# Substitutions in a nanobody against a PIN family toxin

The starting design is a nanobody that sets all three CDR loops against a largely helical surface of its target, a putative PIN family toxin from a toxin-antitoxin system of Betaproteobacteria. All structures and binding changes are computed predictions, not measurements. Numbering is sequential along each chain, not by an antibody scheme.

Target: MTQSDLRRIVFDTNVLVSAAILPVSVSRKALLHAVEHFQLVHSDQTWAEFTEVICRKKFDRYFPDLSRHEFLLVVARASEFLNVSTIVSDCRDPKDNRFLALAIDAGAAAIVSGDSDLLMLNPYRGIRVMSPSDFLGI

Starting design: QVQLQESGGGLVQAGGSLRLSCAASGTTSSILLMGWYRQAPGKERELVAGIFSTGDTLYADSVKSRFTISRDNAKNTVYLQMNSLKPEDTAVYYCAADLVSDGGYLYWGQGTQVTVSS

A model of the two together, with the target as the first chain:
């Protein structure tokens, strides 16, 4: 199985942050599942949001030494970064439109999110929006 | 701005239980983490429990197995079930929300007093 044959998957920021902080969690299992069986994708905007949130001081206790930097490097190297040109406005939080737009331009199989505002859009233009738990079943 | 409405505090004897609630309103922004902090007299405010939108939870070591945090995503409401309460749990409990978009600024409720008598 090659990278060009793997279905693309978009994770929202909350799932990535939870996966980074909580090594025994549904979100971490979902991230590992995506890295192993799918192609995780980001845009500059979604990656920047994740990076900003994970670097907040309140999370320092979960990342001894350089482990935060190492986590970011490992995930980035397992991921594909795409330029996004699609514009949508379907989310209640306008900043979340970046995940929808990324998924459309990536031709993603799914968006993985715990956010009810995103989940209620399922299916979004033929793209599934699913919880981390449901994602583990595909 | 985000408004947090707490309820459920009160006076209880050691070994008893209380259930705290906190409803969030006033924002369309994605909430990363909601939870509870507490502050006893003369001490710093400390994290008690938090829950991510994913359902993943975190707890202070001092409350593990006794406290349970849960979330009703449809109501943007979190609950803290506090069992086997001890006098050292006496504090003002503050609901807090951390938004994805606001640079780590924590939004706080007004606080609710929990008092555990021996």
């Amino acid at each position: 199985m090659t990278q060009s044959d793997l279905r693309r998957i978009v994770f929202d920021t909350n799932v990535l942050v939870s996966a980074a902080i909580l090594p025994v969690s549904v979100s971490r299992k979902a991230l590992l599942h995506a890295v192993e069986h799918f192609q995780l994708v980001h845009s500059d905007q979604t990656w920047a949001e994740f990076t900003e949130v994970i670097c907040r001081k309140k999370f320092d206790r979960y990342f001894p030494d350089l482990s935060r930097h190492e986590f970011l490097l490992v995930v980035a190297r397992a991921s594909e970064f795409l330029n996004v040109s699609t514009i949508v406005s379907d989310c209640r939080d306008p900043k979340d439109n970046r995940f929808l737009a990324l998924a459309i331009d990536a031709g993603a199989a799914a968006i993985v999110s715990g956010d009810s505002d995103l989940l209620m859009l399922n299916p979004y233009r033929g793209i599934r929006v699913m919880s981390p738990s449901d994602f583990l079943g595909i | 701005q985000v408004q947090l409405q707490e309820s459920g505090g009160g006076l209880v004897q050691a070994g008893g239980s209380l259930r705290l609630s906190c409803a969030a309103s006033g924002t369309t922004s994605s909430i990363l983490l909601m939870g509870w902090y507490r502050q006893a007299p003369g001490k710093e405010r400390e994290l008690v429990a938090g829950i991510f939108s994913t359902g993943d939870t975190l707890y202070a070591d001092s409350v593990k197995s006794r406290f349970t945090i849960s979330r009703d995503n449809a109501k943007n409401t979190v609950y803290l079930q506090m069992n086997s309460l001890k006098p050292e749990d006496t504090a003002v409990y503050y609901c807090a929300a951390d938004l994805v978009s606001d640079g780590g600024y924590l939004y706080w409720g007004q606080g609710t007093q929990v008092t555990v008598s021996s």

In CDR1, Leu32 rests against target Asn14, Val17, Val53 and Phe59. In CDR2, Phe52 and Asp56 cover target Ser18 and Leu22. In CDR3, Asp98 forms salt bridges with target Arg56 and Lys58. Each round is compared with its parent, the best design so far.

## 1. I31V and S101P

I31V in CDR1 with S101P in CDR3 is predicted to diminish binding sharply. In the parent, the Ile31 backbone hydrogen-bonds to target Asn14, and Ser101 lies against target Lys95. The variant cannot be placed reliably. Proline may constrain CDR3 unfavorably, but neither substitution is tested alone.

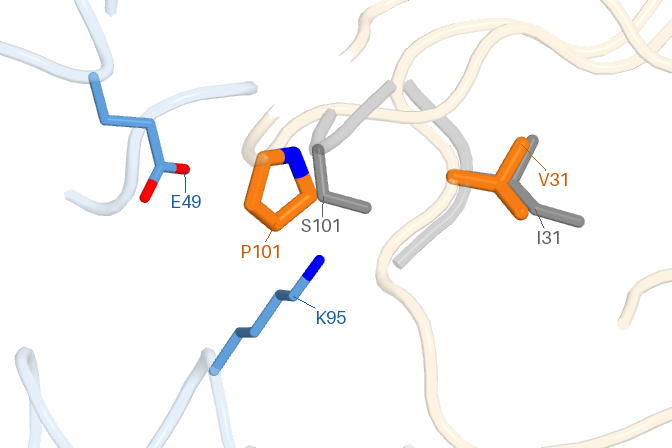
S101P and I31V near target Glu49 and Lys95, with old side chains gray, new ones orange and target residues blue. These views use one predicted model apiece and draw its polar contacts as dashes; the description keeps to bonds found in a majority of the models.

## 2. S30D and D102E

S30D in CDR1 and D102E in CDR3 are together expected to hurt. Binder Ser30 hydrogen-bonds to target Asp93, Asp96 and Asp115, while binder Asp102 only grazes target Arg56. No dependable complex emerges, plausibly because the acidic cluster repels the new aspartate.

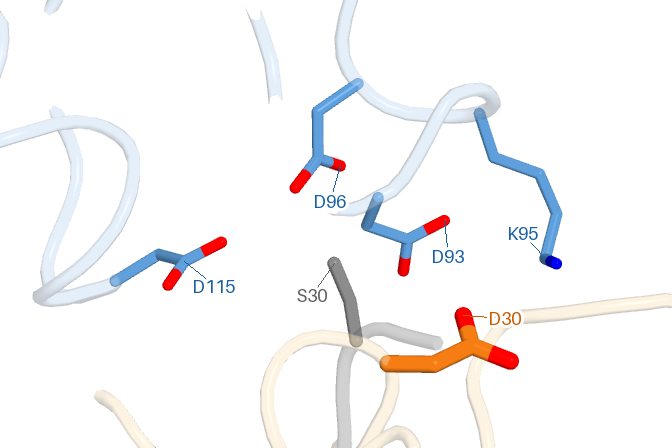
S30D beside target Asp93, Lys95, Asp96 and Asp115.

## 3. T54S and D56E

With T54S and D56E in CDR2, the nanobody is predicted to bind far worse. The parent's Thr54 contacts target Asn14 and Val15, and its Asp56 hydrogen-bonds to target Ser18 and Ser27. The variant's placement is uncertain, but removing a methyl group and lengthening an acid may spoil a close fit.

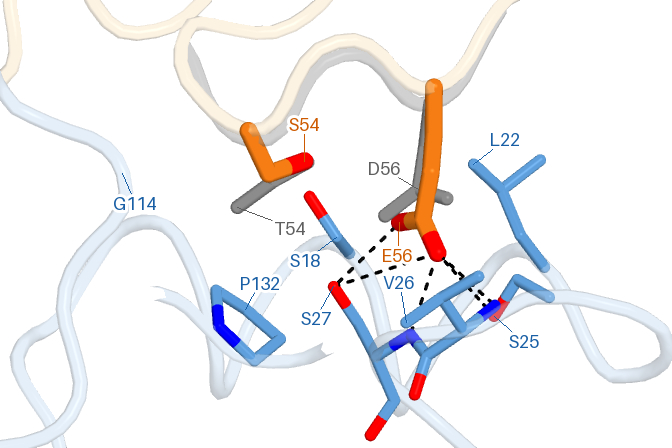
D56E and T54S near target Ser18, Leu22 and Ser27.

## 4. S101V and G104W

The CDR3 pair S101V and G104W is expected to hurt badly. The parent's Ser101 meets target Lys95, and its Gly104 backbone hydrogen-bonds to target Lys58. Bulkier residues may reshape the loop, though the modelled complex is too uncertain to show this.

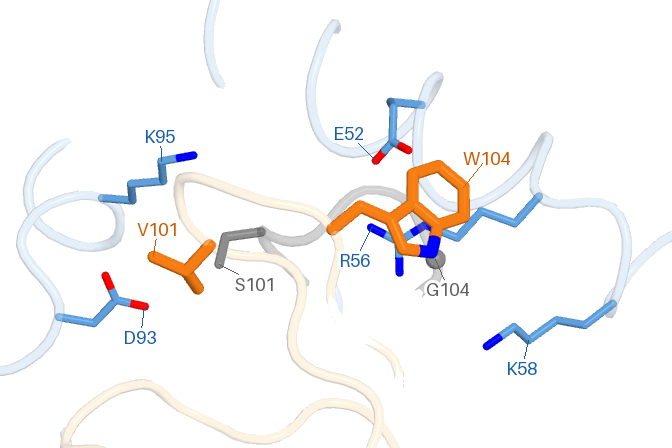
G104W and S101V laid onto the parent's pose, near target Arg56, Lys58 and Lys95.

## 5. I31A and L99F

Combining I31A in CDR1 with L99F in CDR3 is predicted to diminish binding. Both original residues hydrogen-bond through their backbones, to target Asn14 and Arg56 respectively. The new residues could in principle do the same, and without a reliable placement the contacts leave the loss unexplained.

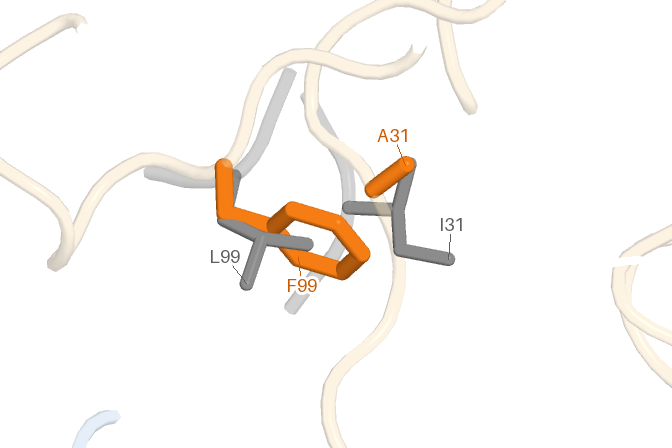
L99F and I31A, with no target residue close enough to draw.

## 6. L32D and V100D

The variant carrying L32D and V100D is predicted to bind much worse. Binder Leu32 occupies a mostly hydrophobic patch, and binder Val100 sits against target Glu49. No trustworthy arrangement is found, probably because one carboxylate would be buried and the other would face a like charge.

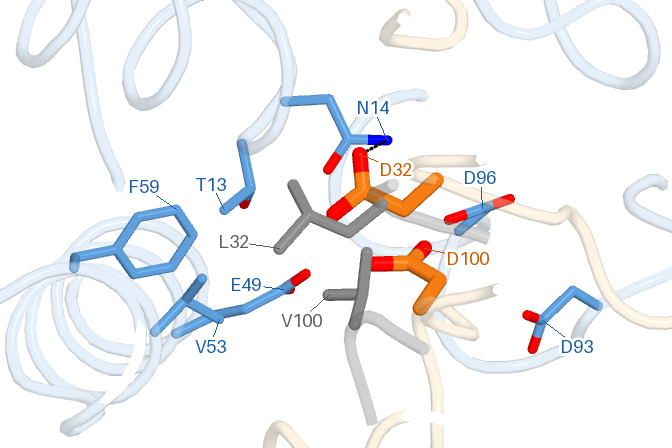
V100D and L32D among target Asn14, Glu49, Val53 and Phe59.

## 7. T28I and T57P

T28I in CDR1 with T57P in CDR2 is predicted to boost binding. Where binder Thr28 leaned on target Arg92, isoleucine lightly brushes that residue and target Asp93, Pro94 and Asp117. Binder position 57 skims target Leu22 before and after. Elsewhere, binder Ser30 switches a hydrogen bond from target Asp96 to Asn14, which loses its contact with binder Thr54.

These shifts do not clearly explain the gain, although proline may steady CDR2. Both substitutions are carried forward.

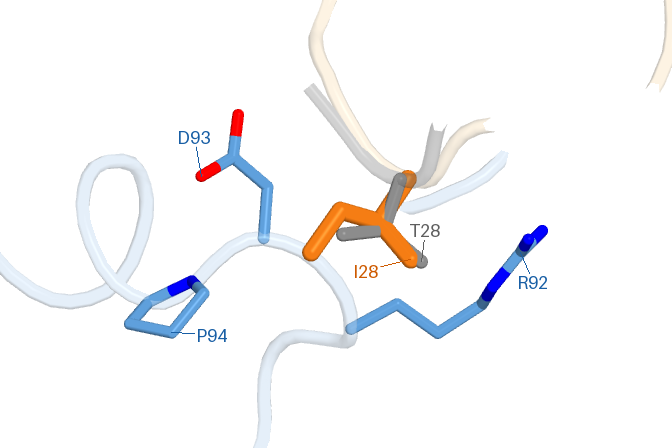
T28I beside target Arg92, Asp93 and Pro94.

## 8. T54S and P57T

T54S, paired with the reversion P57T, is expected to hurt. Binder Ser54 keeps the hydrogen bond to target Ser27 but lacks threonine's packing against target Val15 and Pro132. Binder position 57 stays peripheral, and binder Ser30 loses its bond to target Asn14. The missing methyl group, the missing proline or both could be responsible.

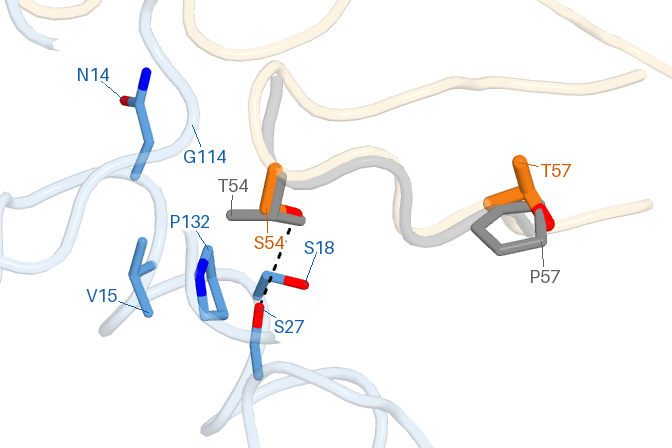
T54S and P57T with target Val15, Ser27 and Pro132.

## 9. L58F and G103D

L58F in CDR2 and G103D in CDR3 yield a design predicted to bind worse. Binder Phe58 meets target Leu22 more fully than leucine did, but binder Asp103 brings a negative charge near target Glu52, which glycine only brushed. Repulsion may outweigh the added packing.

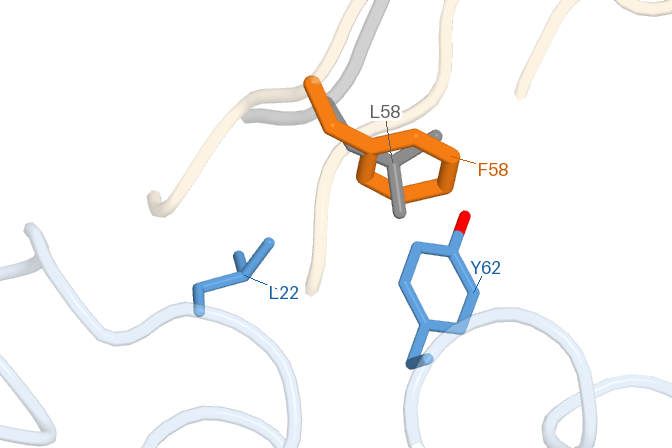
L58F beside target Leu22 and Tyr62.

## 10. F52N and D56T

Together, F52N and D56T in CDR2 are predicted to diminish binding greatly. The parent's Phe52 covers target Ser18 and Leu22, while its Asp56 hydrogen-bonds to target Ser18 and Ser27 and the backbone of Val26 and Ser27. The variant has no reliable placement. Asparagine probably cannot replace the ring's nonpolar surface, nor threonine the carboxylate's bonding network.

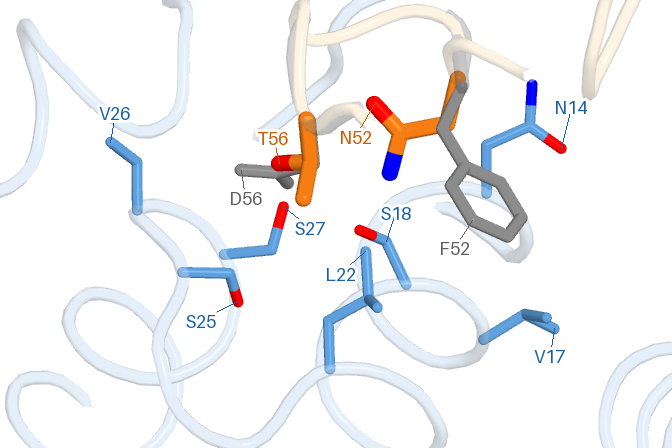
D56T and F52N laid onto the parent's pose, near target Ser18, Leu22, Val26 and Ser27.

## 11. Y105T and L106E

With Y105T and L106E in CDR3, the design is predicted to bind better. Binder Leu106 scarcely reached target Lys58, whereas glutamate forms a salt bridge with it. Binder position 105 has no lasting target contact in either form. The binder also gains packing against target Thr13, Asn14 and Ile21, while losing a hydrogen bond to target Asp93 and the salt bridge to target Arg56.

The new charge pair is a plausible contributor, though its effect is not isolated. Both substitutions join the parent.

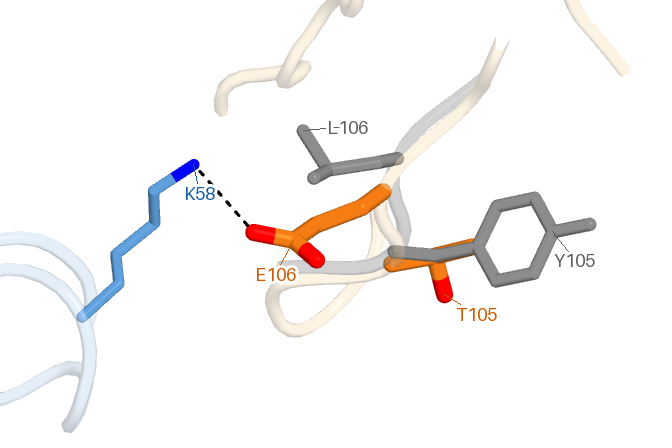
L106E and Y105T with target Lys58.

## 12. V100Y and G104Y

V100Y and G104Y in CDR3 are expected to hurt severely. Binder Val100 fits against target Thr13 and Glu49 and hydrogen-bonds through its backbone to target Arg56, which binder Gly104 just reaches. The variant's position is unresolved, and the two rings may crowd the loop.

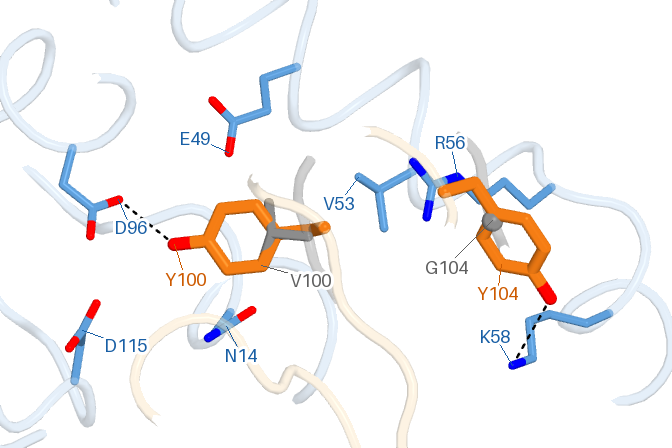
V100Y and G104Y near target Glu49, Val53 and Arg56.

## 13. V100D and G104W

At the same positions, V100D and G104W are predicted to diminish binding steeply. Binder Trp104 gains contact with target Thr13, Glu49, Val53 and Arg56, but binder Leu99 loses its backbone bond to that arginine. Binder Asp100 trades valine's packing for a place near target Glu49, Asp93 and Asp96. Repulsion and loop rearrangement likely cost more than the new contacts offer.

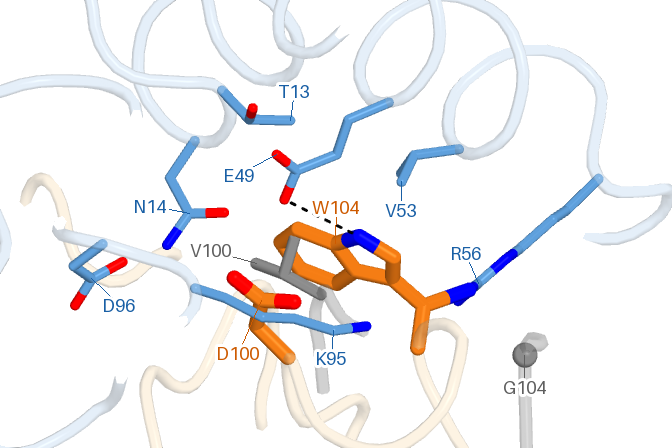
V100D and G104W among target Thr13, Glu49, Arg56 and Asp96.

## 14. I28V and L32G

The CDR1 substitutions I28V and L32G give a variant predicted to bind far worse. Binder Ile28 rests against target Arg92 in this parent, and valine hardly reaches it. Binder Gly32 makes a backbone hydrogen bond to target Asn14 but gives up leucine's packing against target Asn14, Val17 and Phe59. Binder Thr54 also loses its bonds to target Ser18 and Ser27. Lost hydrophobic contact is a likely cause.

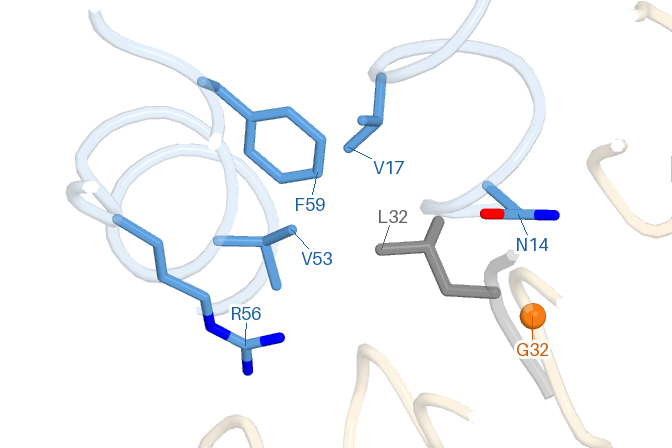
L32G near target Asn14, Val17 and Phe59.

## 15. D98Y and G104Y

D98Y with G104Y in CDR3 is expected to hurt greatly. Tyrosine removes the charge that pairs binder Asp98 with target Lys58, and a second ring replaces the glycine near target Arg56. The complex cannot be modelled with confidence, and either change could account for the loss.

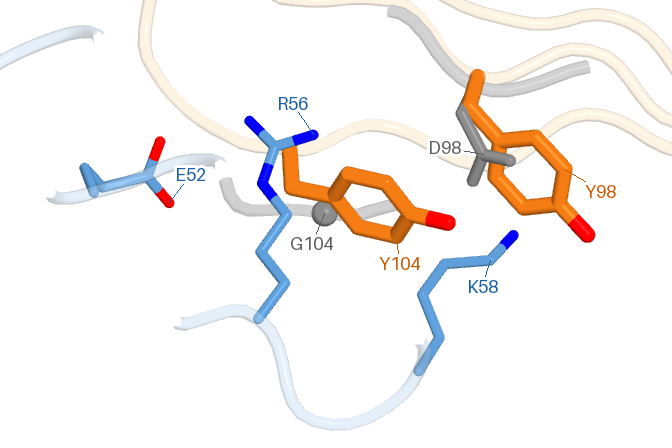
G104Y and D98Y laid onto the parent's pose, near target Glu52, Arg56 and Lys58.

## What the target wants from a binder

The best design comes from round 11 and carries T28I, T57P, Y105T and L106E. It is predicted to bind far better than the start, with moderate confidence in the modelled interface.

Final design: QVQLQESGGGLVQAGGSLRLSCAASGTISSILLMGWYRQAPGKERELVAGIFSTGDPLYADSVKSRFTISRDNAKNTVYLQMNSLKPEDTAVYYCAADLVSDGGTEYWGQGTQVTVSS

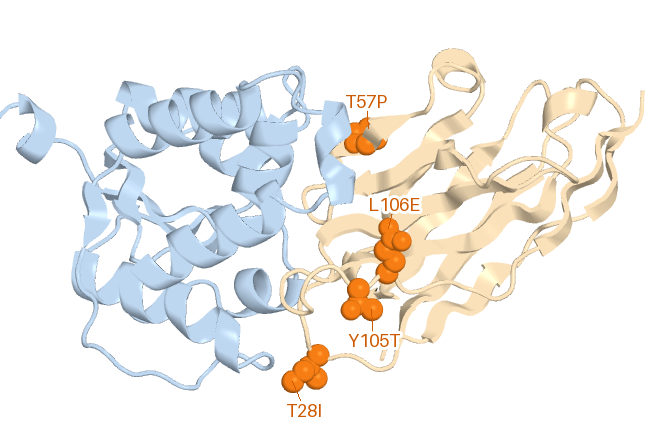
The final complex, with the target pale blue, the binder pale orange and side chains that differ from the start as orange spheres.

Because substitutions came in pairs, preferences at single positions are inferences. The predictions favor hydrophobic binder side chains at three sites: Leu32 against target Val17 and Phe59, Phe52 against target Ile21 and Leu22, and a compact Val100 against target Thr13 and Glu49. Around target Ser18 and Ser27, they favor the binder's short hydrogen-bonding Thr54 and Asp56, with Pro57 alongside. Target Lys58 is best met by acids, here binder Asp98 and Glu106.

The predictions disfavor acids at binder positions 30, 100 and 103, which face target carboxylates, and a charged or missing side chain at 32. They also favor keeping binder Gly104, since every variant with an aromatic ring there is predicted to bind far worse, even when the ring adds contacts.